The target is a DUF3173 family protein from Lactococcus lactis.

Target sequence: MKVITKEEIIAQTGISKSVASRVIREGKQEMVKRGYPFYSSKRLSFCPLDIVNDMLGLDLKGLEYNALKSIS

Starting minibinder: SLEESLSPEQRKNWEKIKKWYEVARKAKGKRKERLKAAKKILELLSKLKLPGYEEVEVIQEFLENLPGGADESVIDAVEDYVSDLINQ

A model of the two together, with the target as the first chain:
């Protein structure tokens, strides 16, 4: 599963910090609604990329959870 | 409280989780110590089989596969998850 942070959304789109923060917050809230309470943490800095792309209508790039396994 | 709903075996594991949670809180600013505590917490949570068990295994795999470069917010989120359980 790929994930994305607020900073990466801003870097790829140029949208404001406040809009990017809201996108991440709302994406995490959707994951909690789907039954993943880990995403309820306010300190967790990312949410699933697919949710963000659906919200924004974009095809942004993100990080794979297992990305470091493929490097080693 | 959560403790009153646990079996004796679950209570043993829950006490260990609380100990590692305090280790993590006291290790603020010491990333390696916090990461070690977070990994121990996730291992013990998987033995408790609480709601979201499958999520815990995915996050544990994430922590184990991103050494040195792991997003510290995942460690923070493990602490928050335990804090939420304590406050139930």
């Amino acid at each position: 599963m790929k994930v994305i942070t607020k900073e990466e959304i801003i870097a790829q789109t140029g949208i404001s910090k406040s809009v990017a923060s809201r996108v991440i917050r709302e994406g995490k809230q959707e994951m909690v609604k789907r039954g993943y309470p880990f995403y309820s943490s306010k300190r967790l800095s990312f949410c699933p990329l697919d949710i963000v792309n659906d919200m924004l209508g974009l095809d942004l790039k993100g990080l794979e959870y297992n990305a470091l396994k493929s490097i080693s | 409280s959560l403790e009153e709903s646990l079996s004796p075996e679950q209570r043993k594991n829950w006490e260990k989780i609380k100990k590692w949670y305090e280790v993590a809180r006291k290790a603020k600013g010491k990333r390696k110590e916090r990461l070690k505590a977070a990994k121990k917490i996730l291992e013990l949570l998987s033995k408790l089989k609480l709601p979201g068990y499958e999520e815990v295994e995915v996050i544990q795999e994430f922590l184990e596969n991103l050494p040195g470069g792991a997003d510290e917010s995942v460690i923070d989120a493990v602490e928050d998850y335990v804090s939420d359980l304590i406050n139930q």

Every structure and binding outcome described here is computed rather than measured.

## S73L

Binder Ser73, on helix 4, rests against target Leu44 and Ser45 and hydrogen-bonds to Ser45, including its backbone. Can leucine take its place?

This candidate is less likely to bind, by the model, and the starting design remains the running best. No reliable pose emerges, but leucine lacks the hydroxyl and may be too bulky.

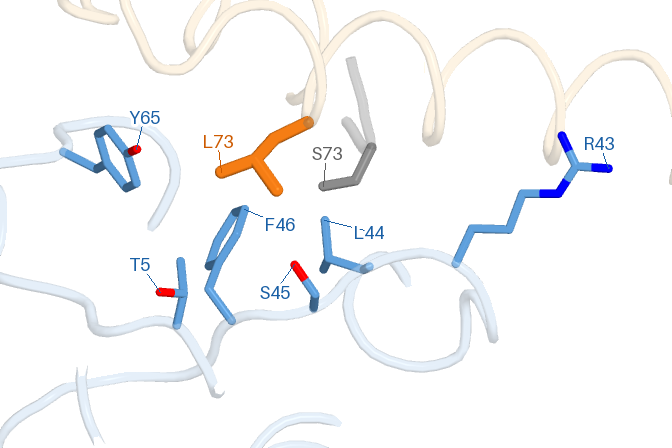
S73L near target Leu44 and Ser45, with the old side chain gray, the new one orange and target residues blue. The close-ups each come from a single predicted structure, whose polar contacts are dashed; the discussion ignores those that don't recur across predictions.

## V58K+A70E

Binder Val58, on helix 3, touches target Tyr65, while Ala70, on helix 4, has no steady partner. What happens when both become charged?

The modelled interface improves greatly, and both swaps carry forward. Lys58 meets target Met1, and Glu70 makes no steady contact. Binder Glu55 trades target Phe38 for packing and a hydrogen bond with Tyr39, and binder Ile59 gains target Phe46. Helix 3 may sit better, though neither swap can be credited alone.

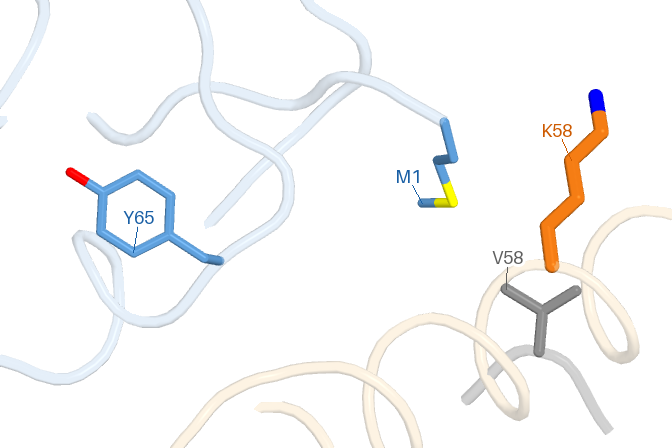
V58K with target Met1 and Tyr65.

## E54G+D80E

Binder Glu54, on helix 3, grazes target Tyr36. Asp80, on helix 4, hydrogen-bonds to target Ser41 and forms a salt bridge with Arg43. How do glycine and a longer acid fare?

The pair is predicted to be very damaging and cannot be placed with confidence. Glycine may loosen the helix, or glutamate may overshoot its partners.

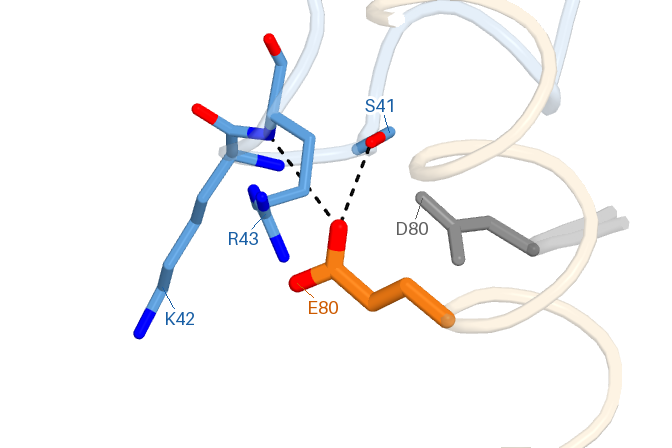
D80E with target Ser41, Lys42 and Arg43.

## D76N+D84N

On helix 4, binder Asp76 holds target Arg43 through packing, a backbone hydrogen bond and a salt bridge, while Asp84 brushes target Ser40. What if both acids become amides?

The modelled interface deteriorates. Asn76 replaces the salt bridge with a hydrogen bond, and Asn84 has no steady partner. The cost could come from either swap or from their combination.

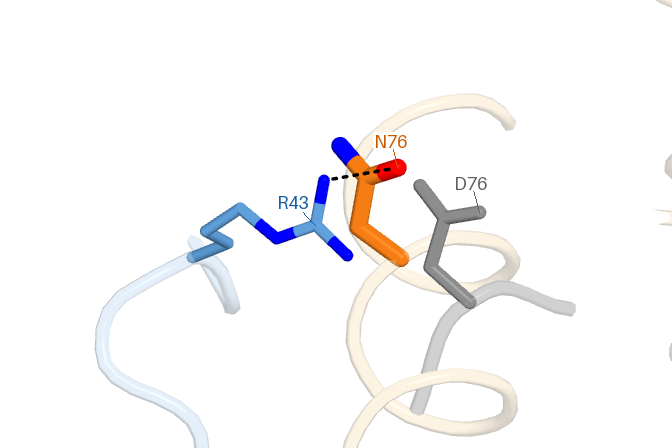
D76N beside target Arg43.

## F62I

In the running best, Phe62 on binder helix 3 lies against target Val3, Phe46 and Leu68. What does a smaller, branched side chain do here?

The swap is predicted to be advantageous and is kept. Ile62 touches target Met1 and Val3, and binder Glu70 reaches target Leu63. Removing the ring may let the surfaces settle together.

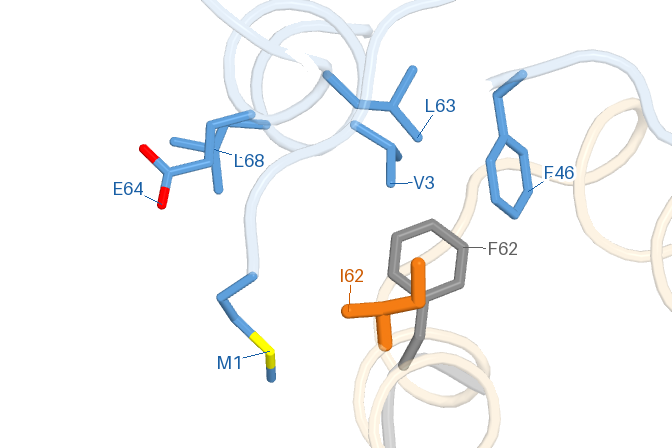
F62I among target Met1, Val3, Phe46 and Leu68.

## E55W+E79F

Binder Glu55, on helix 3, nestles among target Met31, Tyr36 and Tyr39, hydrogen-bonding to the last. Glu79, on helix 4, skims target Arg43. Do aromatic rings suit these sites?

By the model, this candidate is far less likely to bind. Trp55 contacts target Tyr36 and Phe38, Phe79 has no steady partner, and binder Glu70 loses target Leu63. The missing Tyr39 hydrogen bond plausibly contributes.

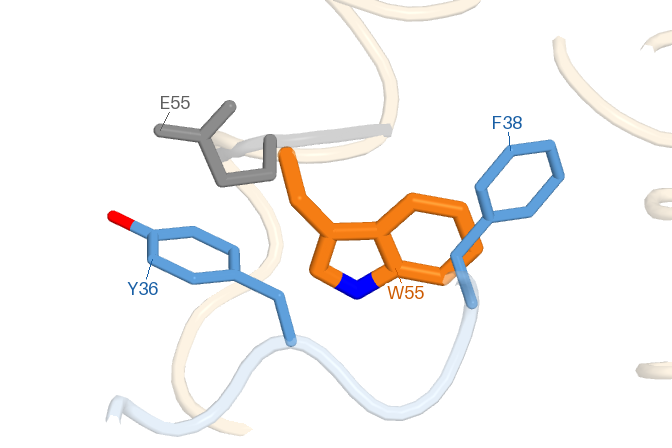
E55W with target Tyr36 and Phe38, the old binder overlaid on the new pose.

## I59V+A77S

Binder Ile59, on helix 3, contacts target Phe38 and Phe46, and Ala77, on helix 4, contacts target Phe38 and Leu44. What comes of removing a carbon from one and adding a hydroxyl to the other?

The modelled interface deteriorates sharply, leaving no dependable pose. This nonpolar patch may need isoleucine's reach, disfavor a hydroxyl, or both.

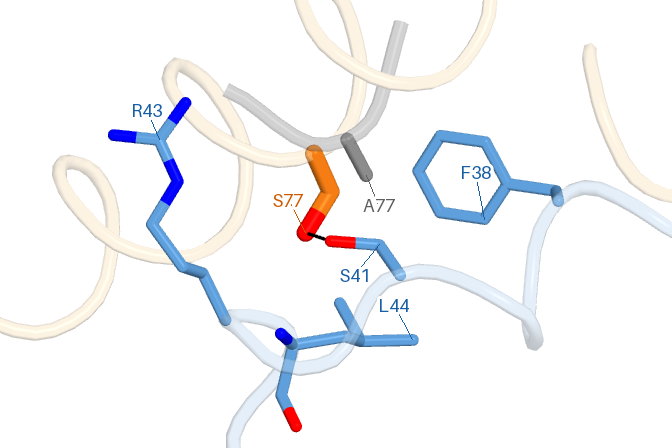
A77S near target Phe38 and Leu44.

## I59P

What if binder Ile59, against target Phe38 and Phe46, changes alone to proline?

The swap is predicted to be highly damaging. Pro59 makes no steady contact and the binder shifts: its Tyr53 meets target Phe38, while its Glu55 loses contacts with target Met31, Tyr36 and Tyr39. Proline probably both removes packing and distorts helix 3.

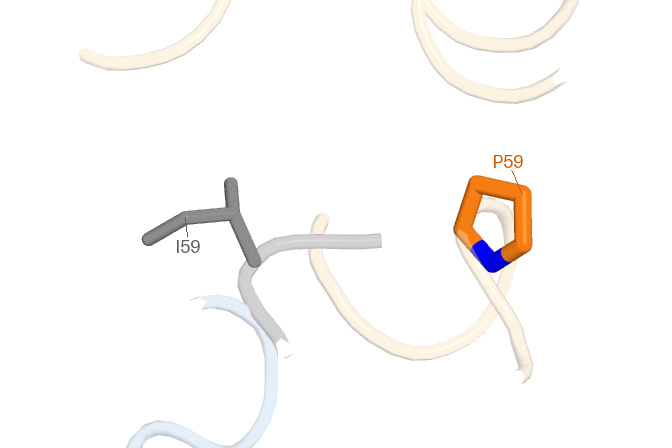
I59P, the old binder overlaid on the new pose, with no target residue near enough to draw.

## E61M+D84L

Binder Glu61, on helix 3, now has no steady partner, and Asp84 only brushes target Ser40. Do nonpolar side chains make a difference?

They are predicted to be tolerated, without gain, so the running best stands. Met61 stays unengaged, Leu84 grazes target Pro37 and Ser40, and binder Glu70 loses target Leu63. Both swaps seem to bury little new surface.

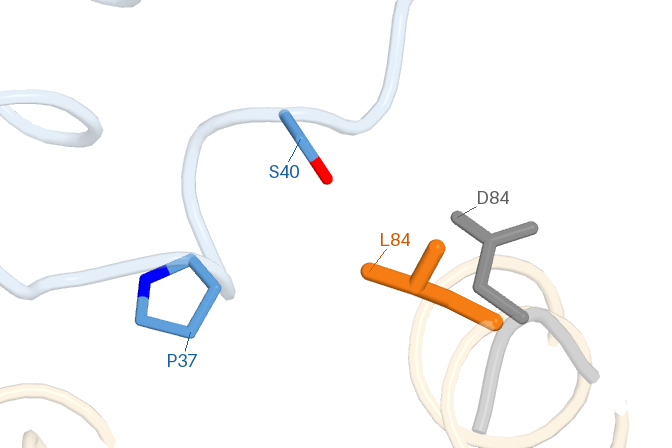
D84L with target Pro37 and Ser40.

## E33K+N65H

Binder Glu33, on helix 2, makes no steady contact, and Asn65, on helix 3, just reaches target Ala67. How do lysine and histidine compare?

This candidate is more likely to bind, by the model, and becomes the running best. Binder His65 leans on target Tyr65, and its backbone hydrogen-bonds to that of target Asn66. Lys33 remains unengaged, so histidine is the likelier contributor, though it is not tested alone.

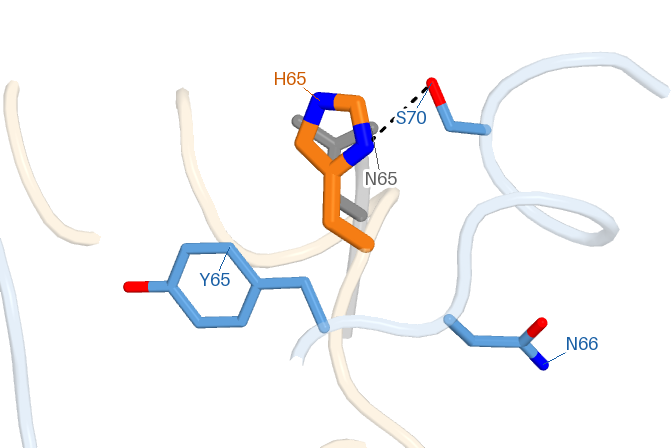
N65H with target Tyr65, Asn66 and Ser70.

## L66E+P67L

In the loop between binder helices 3 and 4, Leu66 touches target Phe46 and Tyr65, and Pro67 touches target Leu63. What follows from putting glutamate and leucine here?

The modelled interface deteriorates badly. Glu66 only skims target Asn66, Leu67 meets target Tyr65, and binder His65 loses its backbone hydrogen bond. Lost nonpolar packing and a looser loop are both plausible causes.

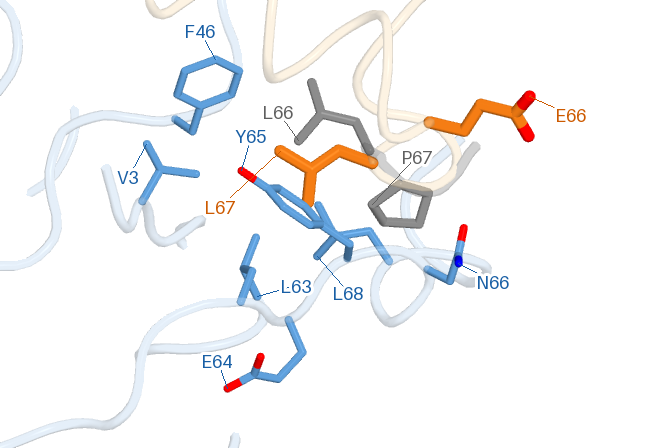
L66E+P67L near target Phe46, Leu63, Tyr65 and Asn66.

## L66A

And if binder Leu66, against target Phe46 and Tyr65, simply becomes alanine?

The model makes binding far less likely. Ala66 keeps Tyr65 but loses Phe46, and its neighbors lose the hydrogen bond to target Asn66 and a contact with Leu63. Leucine's bulk appears to anchor the loop.

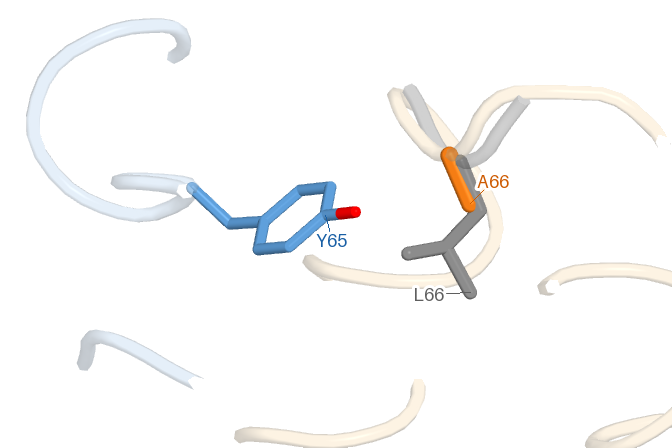
L66A with target Tyr65, the old binder overlaid on the new pose.

## D76N

Binder Asp76 still forms its salt bridge with target Arg43. What does asparagine do on its own?

The modelled interface is essentially unchanged, and the swap is not adopted. Asn76 keeps the packing and backbone bond, and a new hydrogen bond to Arg43 apparently covers for the salt bridge. This points to D84N or the pairing in the earlier candidate, although the background has since changed.

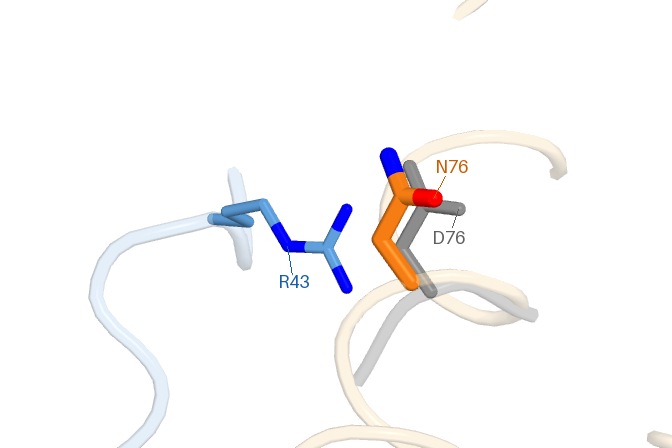
D76N with target Arg43.

## V74I

Binder Val74, on helix 4, sits against target Phe46. What does one more carbon bring?

It is predicted to be very damaging. Ile74 still touches Phe46, but the binder loses contacts with target Asn66, Leu63 and Thr5. The extra bulk may wedge the neighboring loop away.

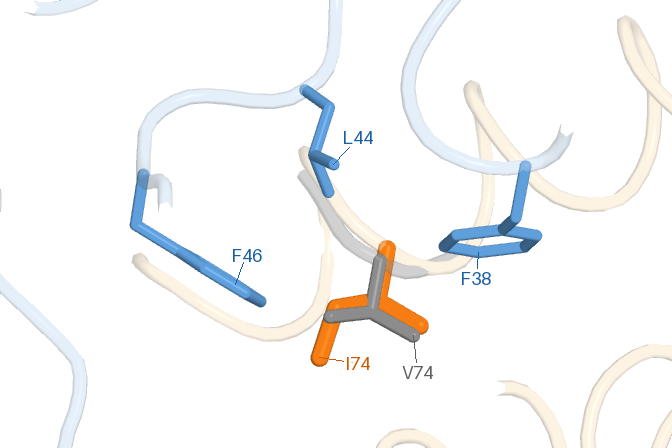
V74I among target Phe38, Leu44 and Phe46.

## H65V+D80E

Binder His65 engages target Tyr65 and Asn66, while Asp80 engages target Ser41 and Arg43. Can valine and glutamate do these jobs?

This candidate is far less likely to bind, by the model, and its pose is uncertain. D80E has now appeared in two steep declines, which casts suspicion on it without isolating it.

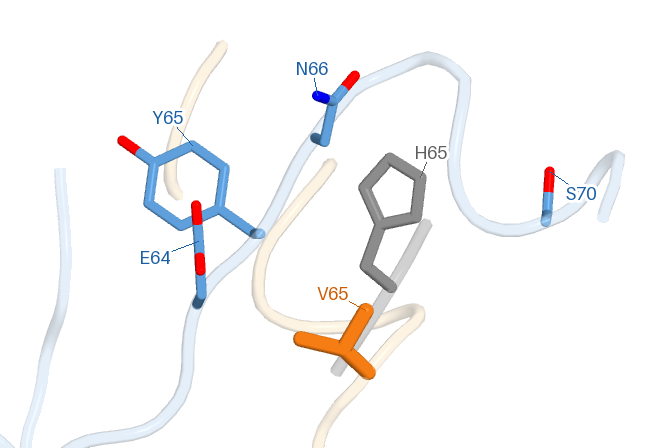
H65V near target Tyr65 and Asn66.

## S73P

Return to binder Ser73, which hydrogen-bonds to target Ser45. How does proline behave this early in helix 4?

The modelled interface deteriorates severely, with no trustworthy placement. Proline, like leucine, lacks the hydroxyl, suggesting that the hydrogen bonds matter. It also removes a backbone NH.

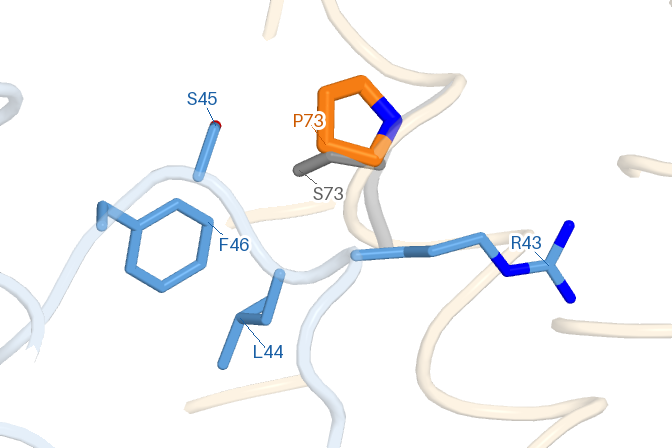
S73P overlaid on the earlier design's pose, near target Leu44 and Ser45.

## E55M+E70R

Binder Glu55 hydrogen-bonds to target Tyr39, while Glu70 touches target Thr5 and Leu63, close to the like-charged Glu7. What do methionine and a reversed charge offer?

Together they are predicted to be highly damaging, and no reliable pose results. Any relief of repulsion may be outweighed by the lost glutamate hydrogen bond or by arginine's bulk.

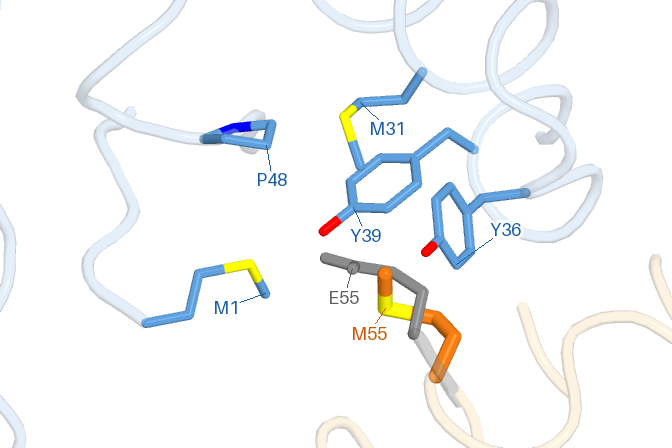
E55M near target Met31, Tyr36 and Tyr39.

## E55W+E70R

Suppose arginine again replaces binder Glu70, but tryptophan takes Glu55's place among target Met31, Tyr36 and Tyr39. Does the answer change?

Binding is again far less likely, by the model, with no credible pose to explain why. Every candidate replacing Glu55 fares poorly, though each carries a second swap.

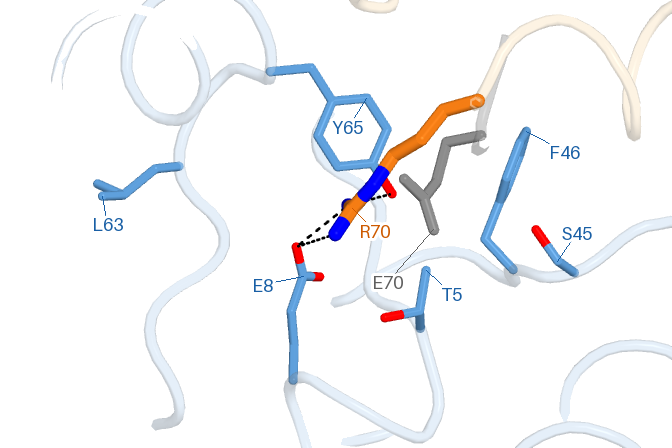
E70R near target Thr5, Glu8 and Leu63.

## What the target wants

The best design overall carries E33K+V58K+F62I+N65H+A70E. By the model, it is far more likely to bind than the start, and its interface is confidently predicted.

Final sequence: SLEESLSPEQRKNWEKIKKWYEVARKAKGKRKKRLKAAKKILELLSKLKLPGYEEVEKIQEILEHLPGGEDESVIDAVEDYVSDLINQ

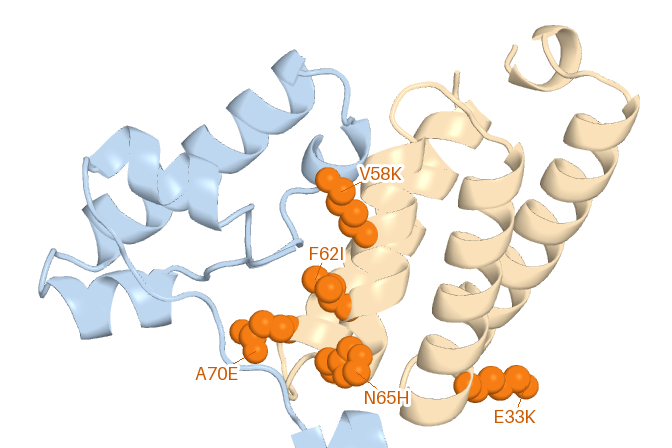
The final complex, target pale blue and binder pale orange, with side chains that differ from the start as orange spheres.

The predictions favor a closely fitted nonpolar center: binder Ile59, Leu66, Val74 and Ala77 against target Phe38, Leu44 and Phe46, joined by the untested Val56, Val78 and Tyr81. Size counts in both directions, with leucine preferred to alanine at 66 and valine to isoleucine at 74. Nearby, they favor binder Ile62 against target Met1 and Val3, while Lys58 and His65, each introduced in a pair, meet target Met1 and Tyr65 respectively.

Around this center they favor hydrogen bonding: binder Ser73 to target Ser45, aspartate or asparagine at 76 to target Arg43 and, on evidence from paired swaps, binder Glu55 to target Tyr39 and binder Asp80 to target Ser41 and Arg43. They argue against proline at 59 or 73, losing the hydroxyl at 73, and resizing the central side chains or making them polar.